The target is a DUF402 domain-containing protein from Actinomycetes.

Target sequence: MRVIRDDADGLVLWLPGGTPVLRAVLSDGRHMRETPLHERHRGGRASKRDVWRGDGVLKIAPTGAPWSVWVFWDADRHHRCWYINLEQRHVRDDAGIVTRDHELDVIVWPDGSTEIKDDDDLAAAVAAGRFTEHEAATFADDAQAAIRVVESWSPPFSSGWETWRPDPTWPTPQLPDDLASDH

Starting binder: RRFRSIIQRYLFDEDGNINPVLNLYYDEDDGEYEIYLFTDDGVVQVGESDDLEEAEEILEEIARLLR

In silico complex, binder last:
């Protein structure tokens, strides 16, 4: 991923279209473990799915926020939606960044409406012992805080990122697109 | 929903971009935690464990070796 911004306000990452992702092969994840990656795409089927989107994704992580905002476009650069991924506040060291998924997401549609994506993923994580009930309640509160940012149309939603374009001189992958989406 | 994303580990390259990425997934079909390395060239599995804490240790060990 290309770093677009890394400052006191947060981190902005560009994931270009055609970037190799797990999701294209993940519908049959056993192929990924048993087959070299270049062979898994030889059948043309994964190629067709991988070029299907053509567009990249911006990932915006405001400093200290327990969520990131992903910006999706359709194939002709029309803004499709915002996606709020509830996640651990980024832990940074000299080698990079680590974050944990909190199993809760919010879709923000172009008309400003919001939709919480909670298909029992968080409840299953609690049952498996990954999170406590108190932590899950905190993540739900964080989702509501993110929705209040949308309702007030504050940064990063007000920052114009939906009109942002990658520099045309940047290399683009020839491989399948962003099928490793958790949404 | 066969893979559930657990941890994302971003590694800075020499230019200050992020390449590679290590993702720890839970494979619901196998009951295993699996670690994948994502580069511009593709995706390869680099580790697995049935224990989350062990998988996290493997993730960070691989991250240290990739520095």
């Amino acid at each position: 991923m290309r770093v677009i911004r890394d400052d006191a306000d947060g981190l902005v990452l560009w994931l270009p279209g055609g970037t190799p992702v797990l999701r294209a092969v993940l519908s049959d994840g056993r192929h990924m473990r048993e087959t070299p990656l270049h062979e898994r795409h030889r059948g043309g089927r994964a190629s067709k799915r991988d070029v299907w989107r053509g567009d990249g994704v911006l990932k915006i992580a405001p400093t200290g926020a327990p969520w990131s905002v992903w910006v999706f476009w359709d194939a002709d650069r029309h803004h499709r939606c915002w996606y709020i991924n509830l996640e651990q506040r980024h832990v940074r060291d000299d080698a990079g960044i680590v974050t944990r998924d909190h199993e809760l997401d919010v879709i923000v549609w172009p008309d400003g409406s919001t939709e919480i994506k909670d298909d029992d993923d968080l409840a299953a994580a609690v049952a498996a012992g990954r999170f406590t009930e108190h932590e899950a309640a905190t993540f739900a509160d964080d989702a509501q805080a993110a929705i209040r940012v949308v309702e007030s149309w504050s940064p990063p939603f007000s920052s114009g990122w939906e009109t942002w374009r990658p520099d045309p001189t940047w290399p683009t992958p020839q491989l399948p697109d962003d099928l490793a989406s958790d949404h | 929903r066969r893979f559930r994303s657990i941890i994302q580990r971003y590694l800075f390259d020499e230019d200050g971009n992020i390449n590679p990425v290590l993702n720890l997934y839970y494979d619901e079909d196998d009951g295993e935690y699996e670690i994948y390395l994502f580069t511009d060239d593709g995706v390869v599995q680099v580790g697995e464990s049935d224990d989350l804490e062990e998988a996290e240790e493997i993730l960070e060990e691989i991250a240290r070796l990739l520095r």

Every structure and effect described here is computed by a predictive model, and none is measured.

Trial 1 makes the swaps L11K and V43S in the starting binder, the current parent. What they do to predicted binding is weaken it sharply. Binder L11 packs against target A95, and binder V43 against target P20 and V21, whereas their polar replacements only graze the target. The binder shifts, its Y10 leaves target L13 and I97, and its F12 loses a backbone hydrogen bond to target A95. Lost hydrophobic packing is a plausible cause, though either swap could be responsible.

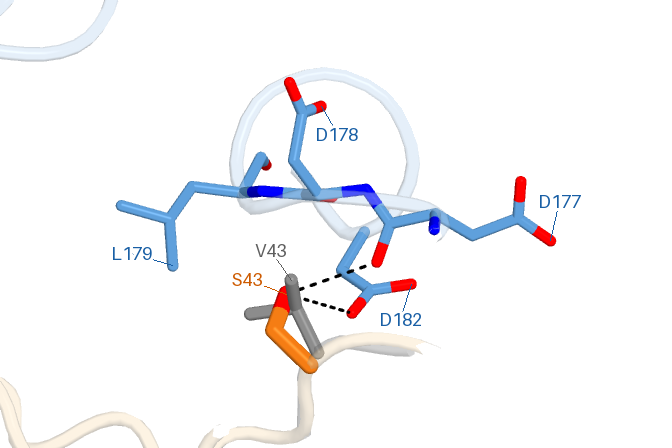
V43S near target D177, D178, L179 and D182, with the old binder laid onto the new pose; the old side chain is gray, the new one orange and the target's residues blue. Throughout, dashed lines are the polar contacts of just the one model drawn; the description keeps to bonds found in a majority of the models.

Trial 2 tries R2K and Y10W. This variant is likely to bind about as well as the parent, which stays. On the binder's first strand, W10 keeps the tyrosine's packing against target M1, L13 and I97 and its backbone bond to I97, and also reaches target L11 and H90. Binder K2 gains a salt bridge to target D121. The hydrophobic patch seems to have room for a larger ring, but the extra contacts bring no net benefit.

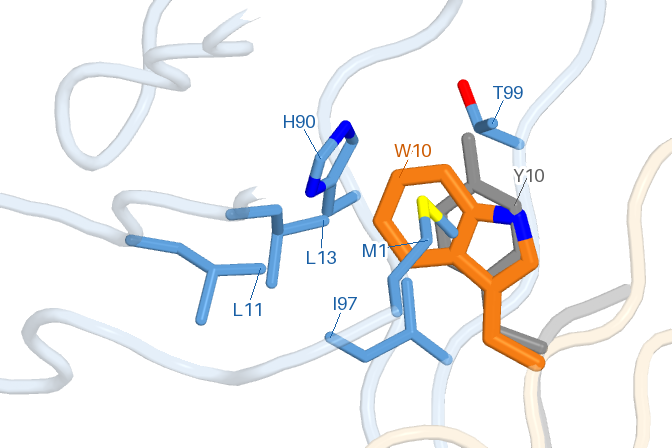
Y10W with target M1, L11, L13, H90, I97 and T99.

Trial 3 pairs R1Q with I18N. With these swaps, the binder likely ranks far below the parent. Neutral Q1 gives up the arginine's salt bridge to target D121. On the binder's second strand, I18 packs against target M1 and L13 and shares a backbone bond with M1; N18 instead hydrogen-bonds to target R2 in a shifted pose. A charge pair and a hydrophobic anchor disappear together, so their costs cannot be separated.

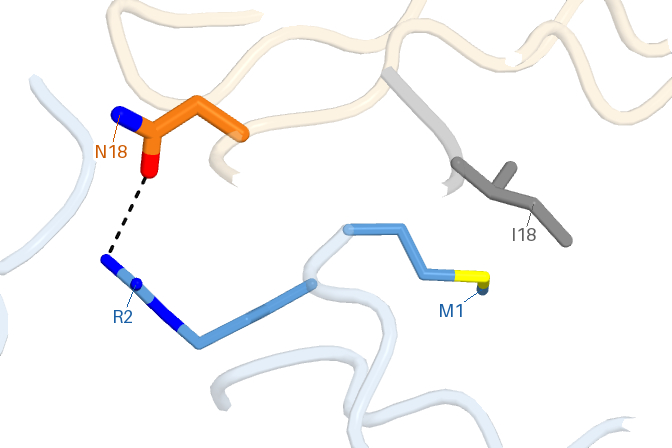
I18N with target M1 and R2, the old binder laid onto the new pose.

Trial 4 makes one swap in the binder's helix, L52F. Basically, it pushes predicted binding nowhere, and the parent stays. The leucine only brushes target R130, while the phenylalanine lies against target R100 as the pose shifts. An aromatic ring can sit comfortably on an arginine, but here that appears to offer no advantage.

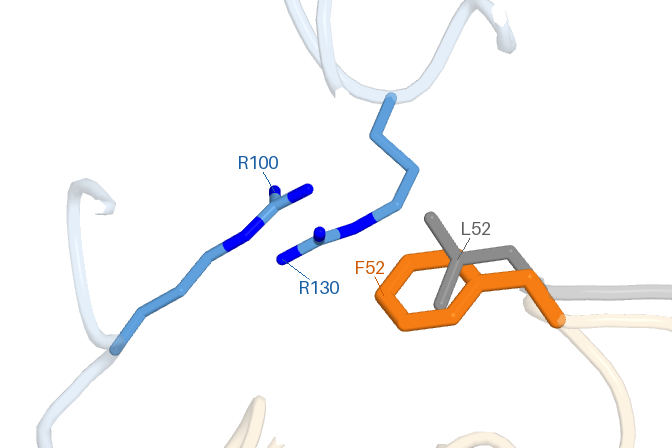
L52F with target R100 and R130.

Trial 5 combines V21F and D41E. The modelled complex holds about as tightly as the parent's, so neither swap is kept. Binder F21 packs against target M1, which the valine hardly reaches. The acidic loop residue at binder position 41 stays peripheral, skimming target P176 instead of L175. The pose moves and the binder's first strand gains hydrogen bonds to target D101, without a net gain.

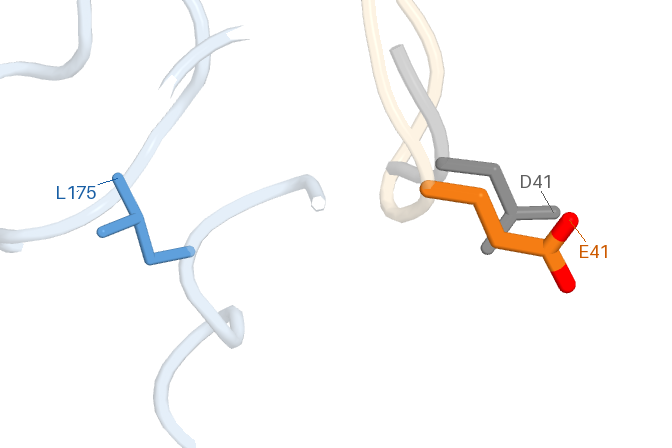
D41E with target L175.

Trial 6 introduces F12L and E34Q. What they do to predicted binding is leave it about as is, and the parent stands. Binder F12 packs against target A95, G96 and I97 and forms a backbone bond with A95, while the smaller leucine makes only glancing contact. Binder position 34 has no steady partner either way. In the shifted pose, binder R4 gains a salt bridge to target D121, which may offset the loss.

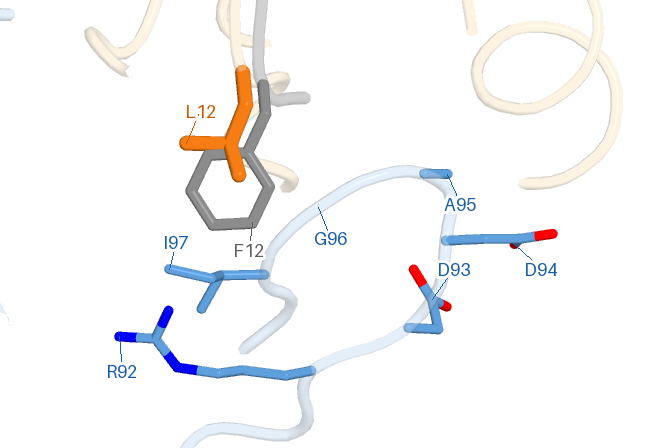
F12L beside target R92 through I97.

Trial 7 tries T39M and E56D. This variant is expected to bind about as avidly as the parent and is set aside. Binder position 39 remains at the fringe of target P20. In the binder's helix, the shorter D56 loses the glutamate's salt bridge to target R100. That bridge may contribute little, or the new one between binder R4 and target D121 may compensate.

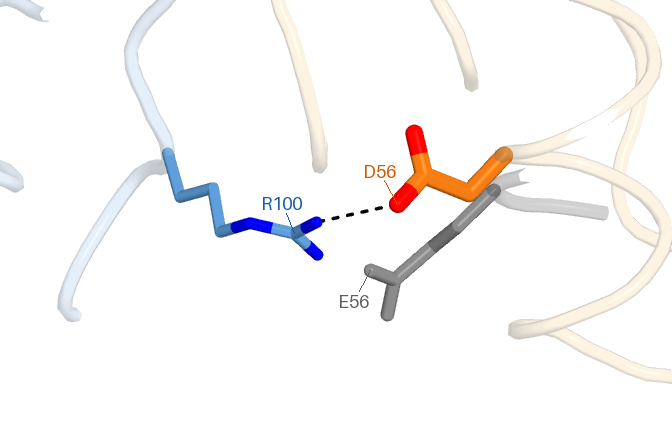
E56D with target R100.

Trial 8 brings in Y25W and D40R. With them, the binder likely ranks alongside the parent, which remains in place. Binder W25 keeps the tyrosine's packing on target L22 and extends to A24. Binder loop position 40 scarcely meets target P20 with either charge, which probably explains why the reversal is tolerated.

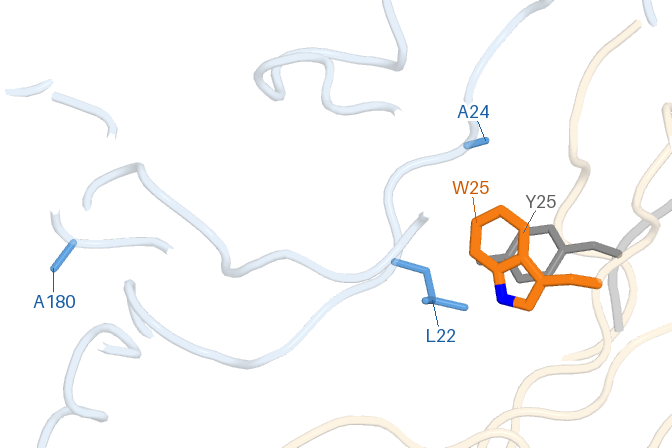
Y25W with target L22, A24 and A180.

Trial 9 makes the single swap Y10Q. Basically, it pushes predicted binding steeply downward. The parent's Y10 rests on target M1, L13 and I97, but with glutamine the model cannot place the binder reliably. Glutamine could still make the backbone bond to target I97, so the missing ring is the likely problem. The tolerance of tryptophan in trial 2 also suggests that this patch needs a broad nonpolar surface.

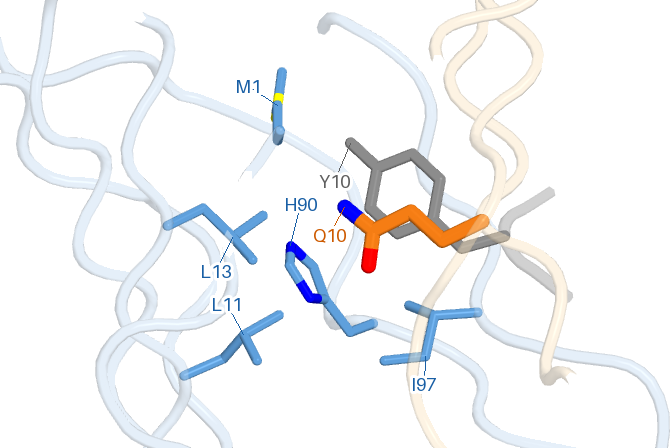
Y10Q with target M1, L11, L13, H90 and I97.

Trial 10 tests I18W alone. The resulting complex is predicted to hold far less tightly than the parent's. The tryptophan abandons the isoleucine's contacts with target M1 and L13, including the backbone bond, and settles against target D6, L11, R92, G96 and I97. As the pose shifts, binder Y10 also leaves target M1. The ring is probably too bulky for the original site, and its new contacts do not make up for the displacement.

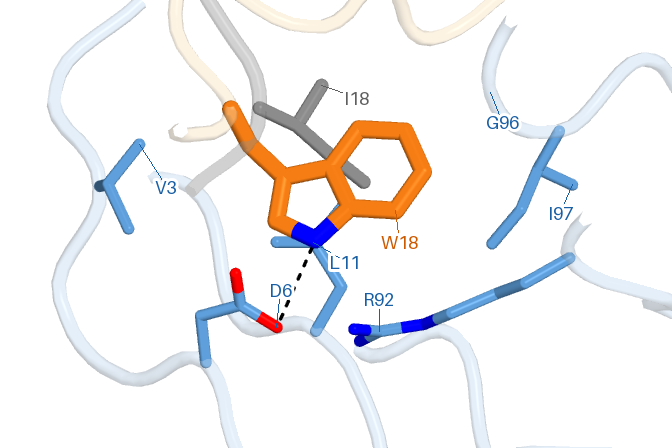
I18W with target V3, D6, L11, R92, G96 and I97, the old binder laid onto the new pose.

Trial 11 pairs L11K with F38L. What these swaps do to predicted binding is weaken it greatly. Binder K11 loosens the leucine's packing on target A95, and binder L38 keeps target L22 but loses V21. As in trial 1, the pose shifts and binder Y10 comes off target L13 and I97. This repeated pattern casts suspicion on L11K, although neither trial isolates it.

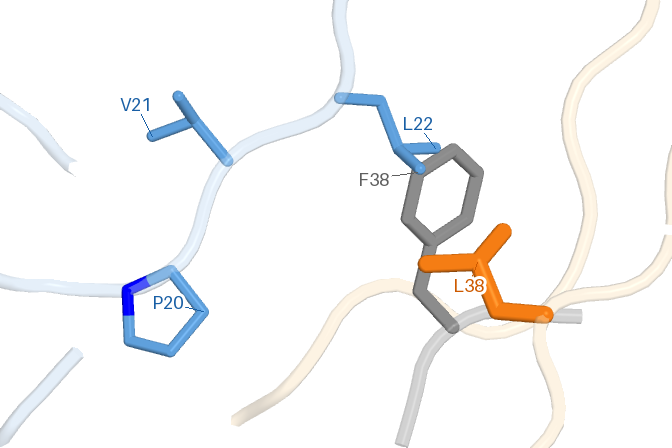
F38L with target P20, V21 and L22.

Trial 12 combines I18D and L52Y. This variant is likely to bind far less avidly than the parent. No dependable pose emerges, so there are no new contacts to inspect. Binder position 52 accepted an aromatic ring in trial 4, which makes I18D the likelier cause: it puts a charge where isoleucine meets the nonpolar target M1 and L13. Together with the asparagine and tryptophan variants, this suggests that binder position 18 needs both hydrophobic character and moderate size.

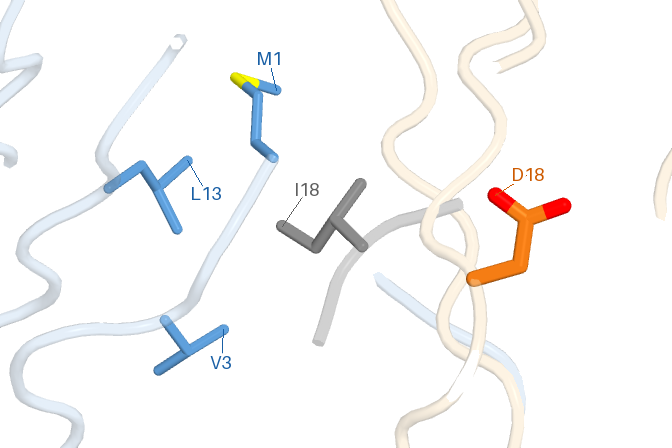
I18D with target M1, V3 and L13, the variant laid onto the parent's pose.

Trial 13 makes the swap Q8T. With it, the binder likely ranks above the parent, and it becomes the new parent. Both residues form the same backbone bond to target T99, so although the pose shifts, the contacts do not explain the gain. Threonine branches close to the backbone and favors strand geometry, so it may steady the binder's first strand where it pairs with the target's.

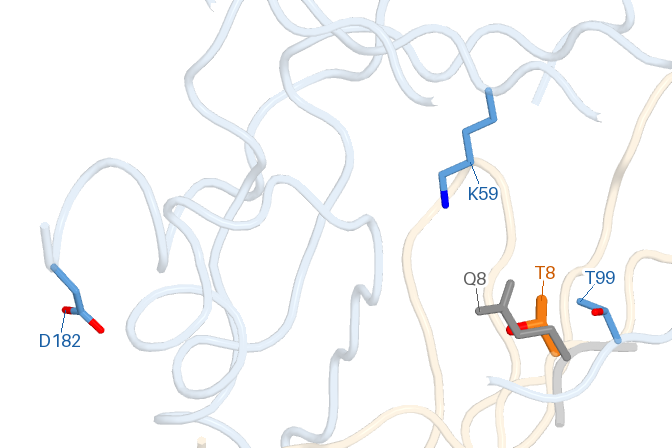
Q8T with target K59, T99 and D182.

Trial 14 adds F12Y and F38W to the Q8T parent. Basically, they push predicted binding downward, and both are dropped. Binder Y12 hydrogen-bonds to target R92 and keeps the backbone bond to A95, but no longer packs on I97. Binder F38 has no steady contact in this parent, whereas W38 reaches target M1, L15 and W52. The pose shifts, taking binder Y10 off target M1 and binder F3 off target L22. The larger side chains may gain their contacts at the expense of better ones.

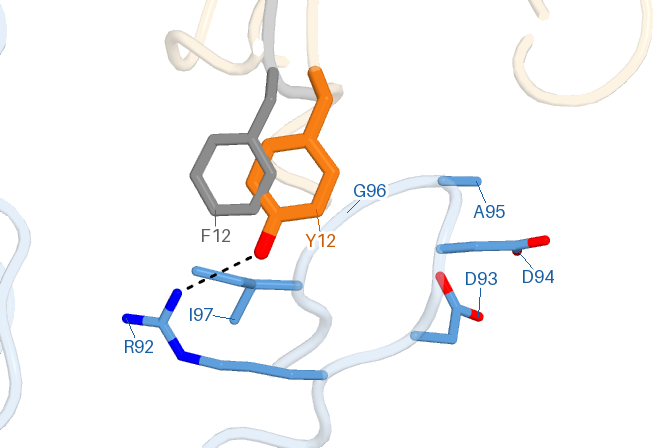
F12Y beside target R92 through I97.

Trial 15 adds D29E and E48A to the Q8T parent. The modelled complex holds more tightly than the parent's, and both swaps are carried forward. Binder E29 only grazes target M32, and binder A48 gives up a salt bridge to target R45, so the direct contacts do not account for the improvement. Elsewhere, binder R4 packs against target E103, binder Y36 hydrogen-bonds to target K48, and binder E28 no longer sits near the like-charged target D121. These indirect changes may help, but neither swap can be credited alone.

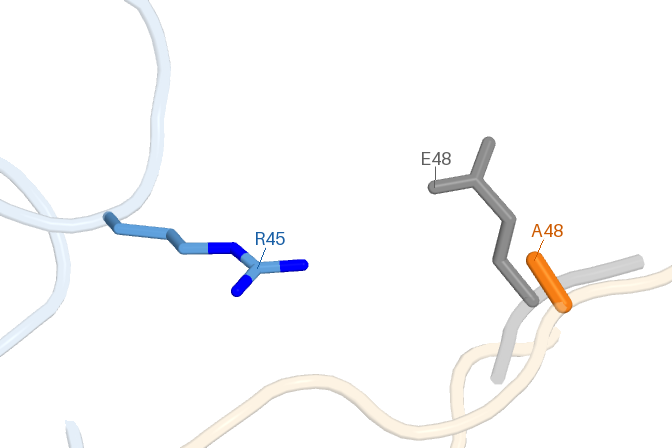
E48A with target R45.

Trial 16 makes the swap R2N in this new parent. What it does to predicted binding is weaken it, so the arginine stays. Binder R2 packs against target K48 despite their shared positive charge, while the shorter asparagine finds no steady partner. Binder F3 also loses target L22, and binder Y36 loses its hydrogen bond to target K48. A long side chain may help seat this region, which fits the tolerance of lysine in trial 2.

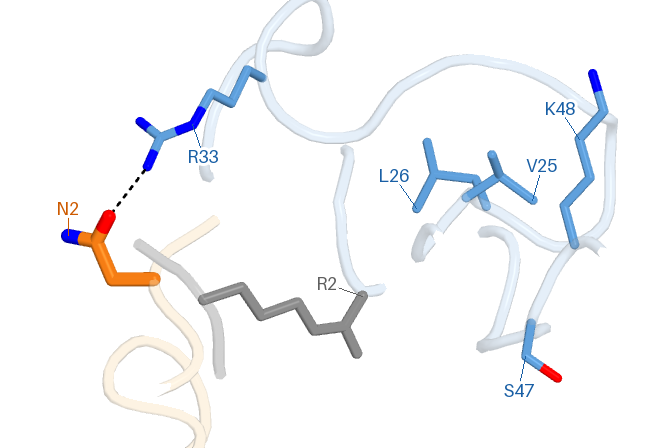
R2N with target V25, L26, R33, S47 and K48.

The best design carries Q8T, D29E and E48A. It is predicted to bind better than the starting binder, and its interface is modelled with confidence.

Final binder: RRFRSIITRYLFDEDGNINPVLNLYYDEEDGEYEIYLFTDDGVVQVGASDDLEEAEEILEEIARLLR

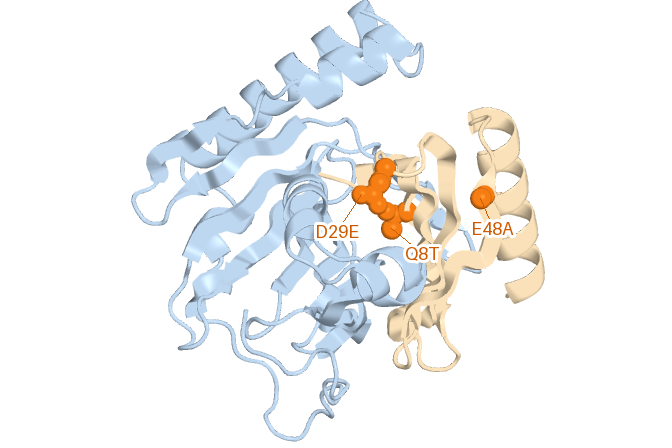
The whole final complex, with the target pale blue, the binder pale orange and the side chains that differ from the start as orange spheres.

The predictions favor a binder that pairs a strand with the target, joining binder positions 6, 8, 10 and 12 to the backbone of target D101, T99, I97 and A95, with threonine preferred over glutamine at position 8. The clearest side-chain needs lie over target M1 and L13: an aromatic ring at binder position 10 and a medium-sized hydrophobic residue such as isoleucine at 18. Polar replacements at either position, and tryptophan at 18, are best avoided. Lysine at binder position 11 is also suspect, though the evidence comes only from paired swaps.

In the final model, binder F3, Y25, Y36 and F38 cover target L22. Binder R1 and R4 meet target D121, while binder D27, D30 and E34 surround target K48, where a long side chain at binder position 2 is also favored. Not every salt bridge needs preserving, since the best design does without the one to target R45. Extra aromatic bulk brings no predicted gain in any variant tried, so the models favor keeping the strand pairing and its hydrophobic anchors in place over reaching for more contacts.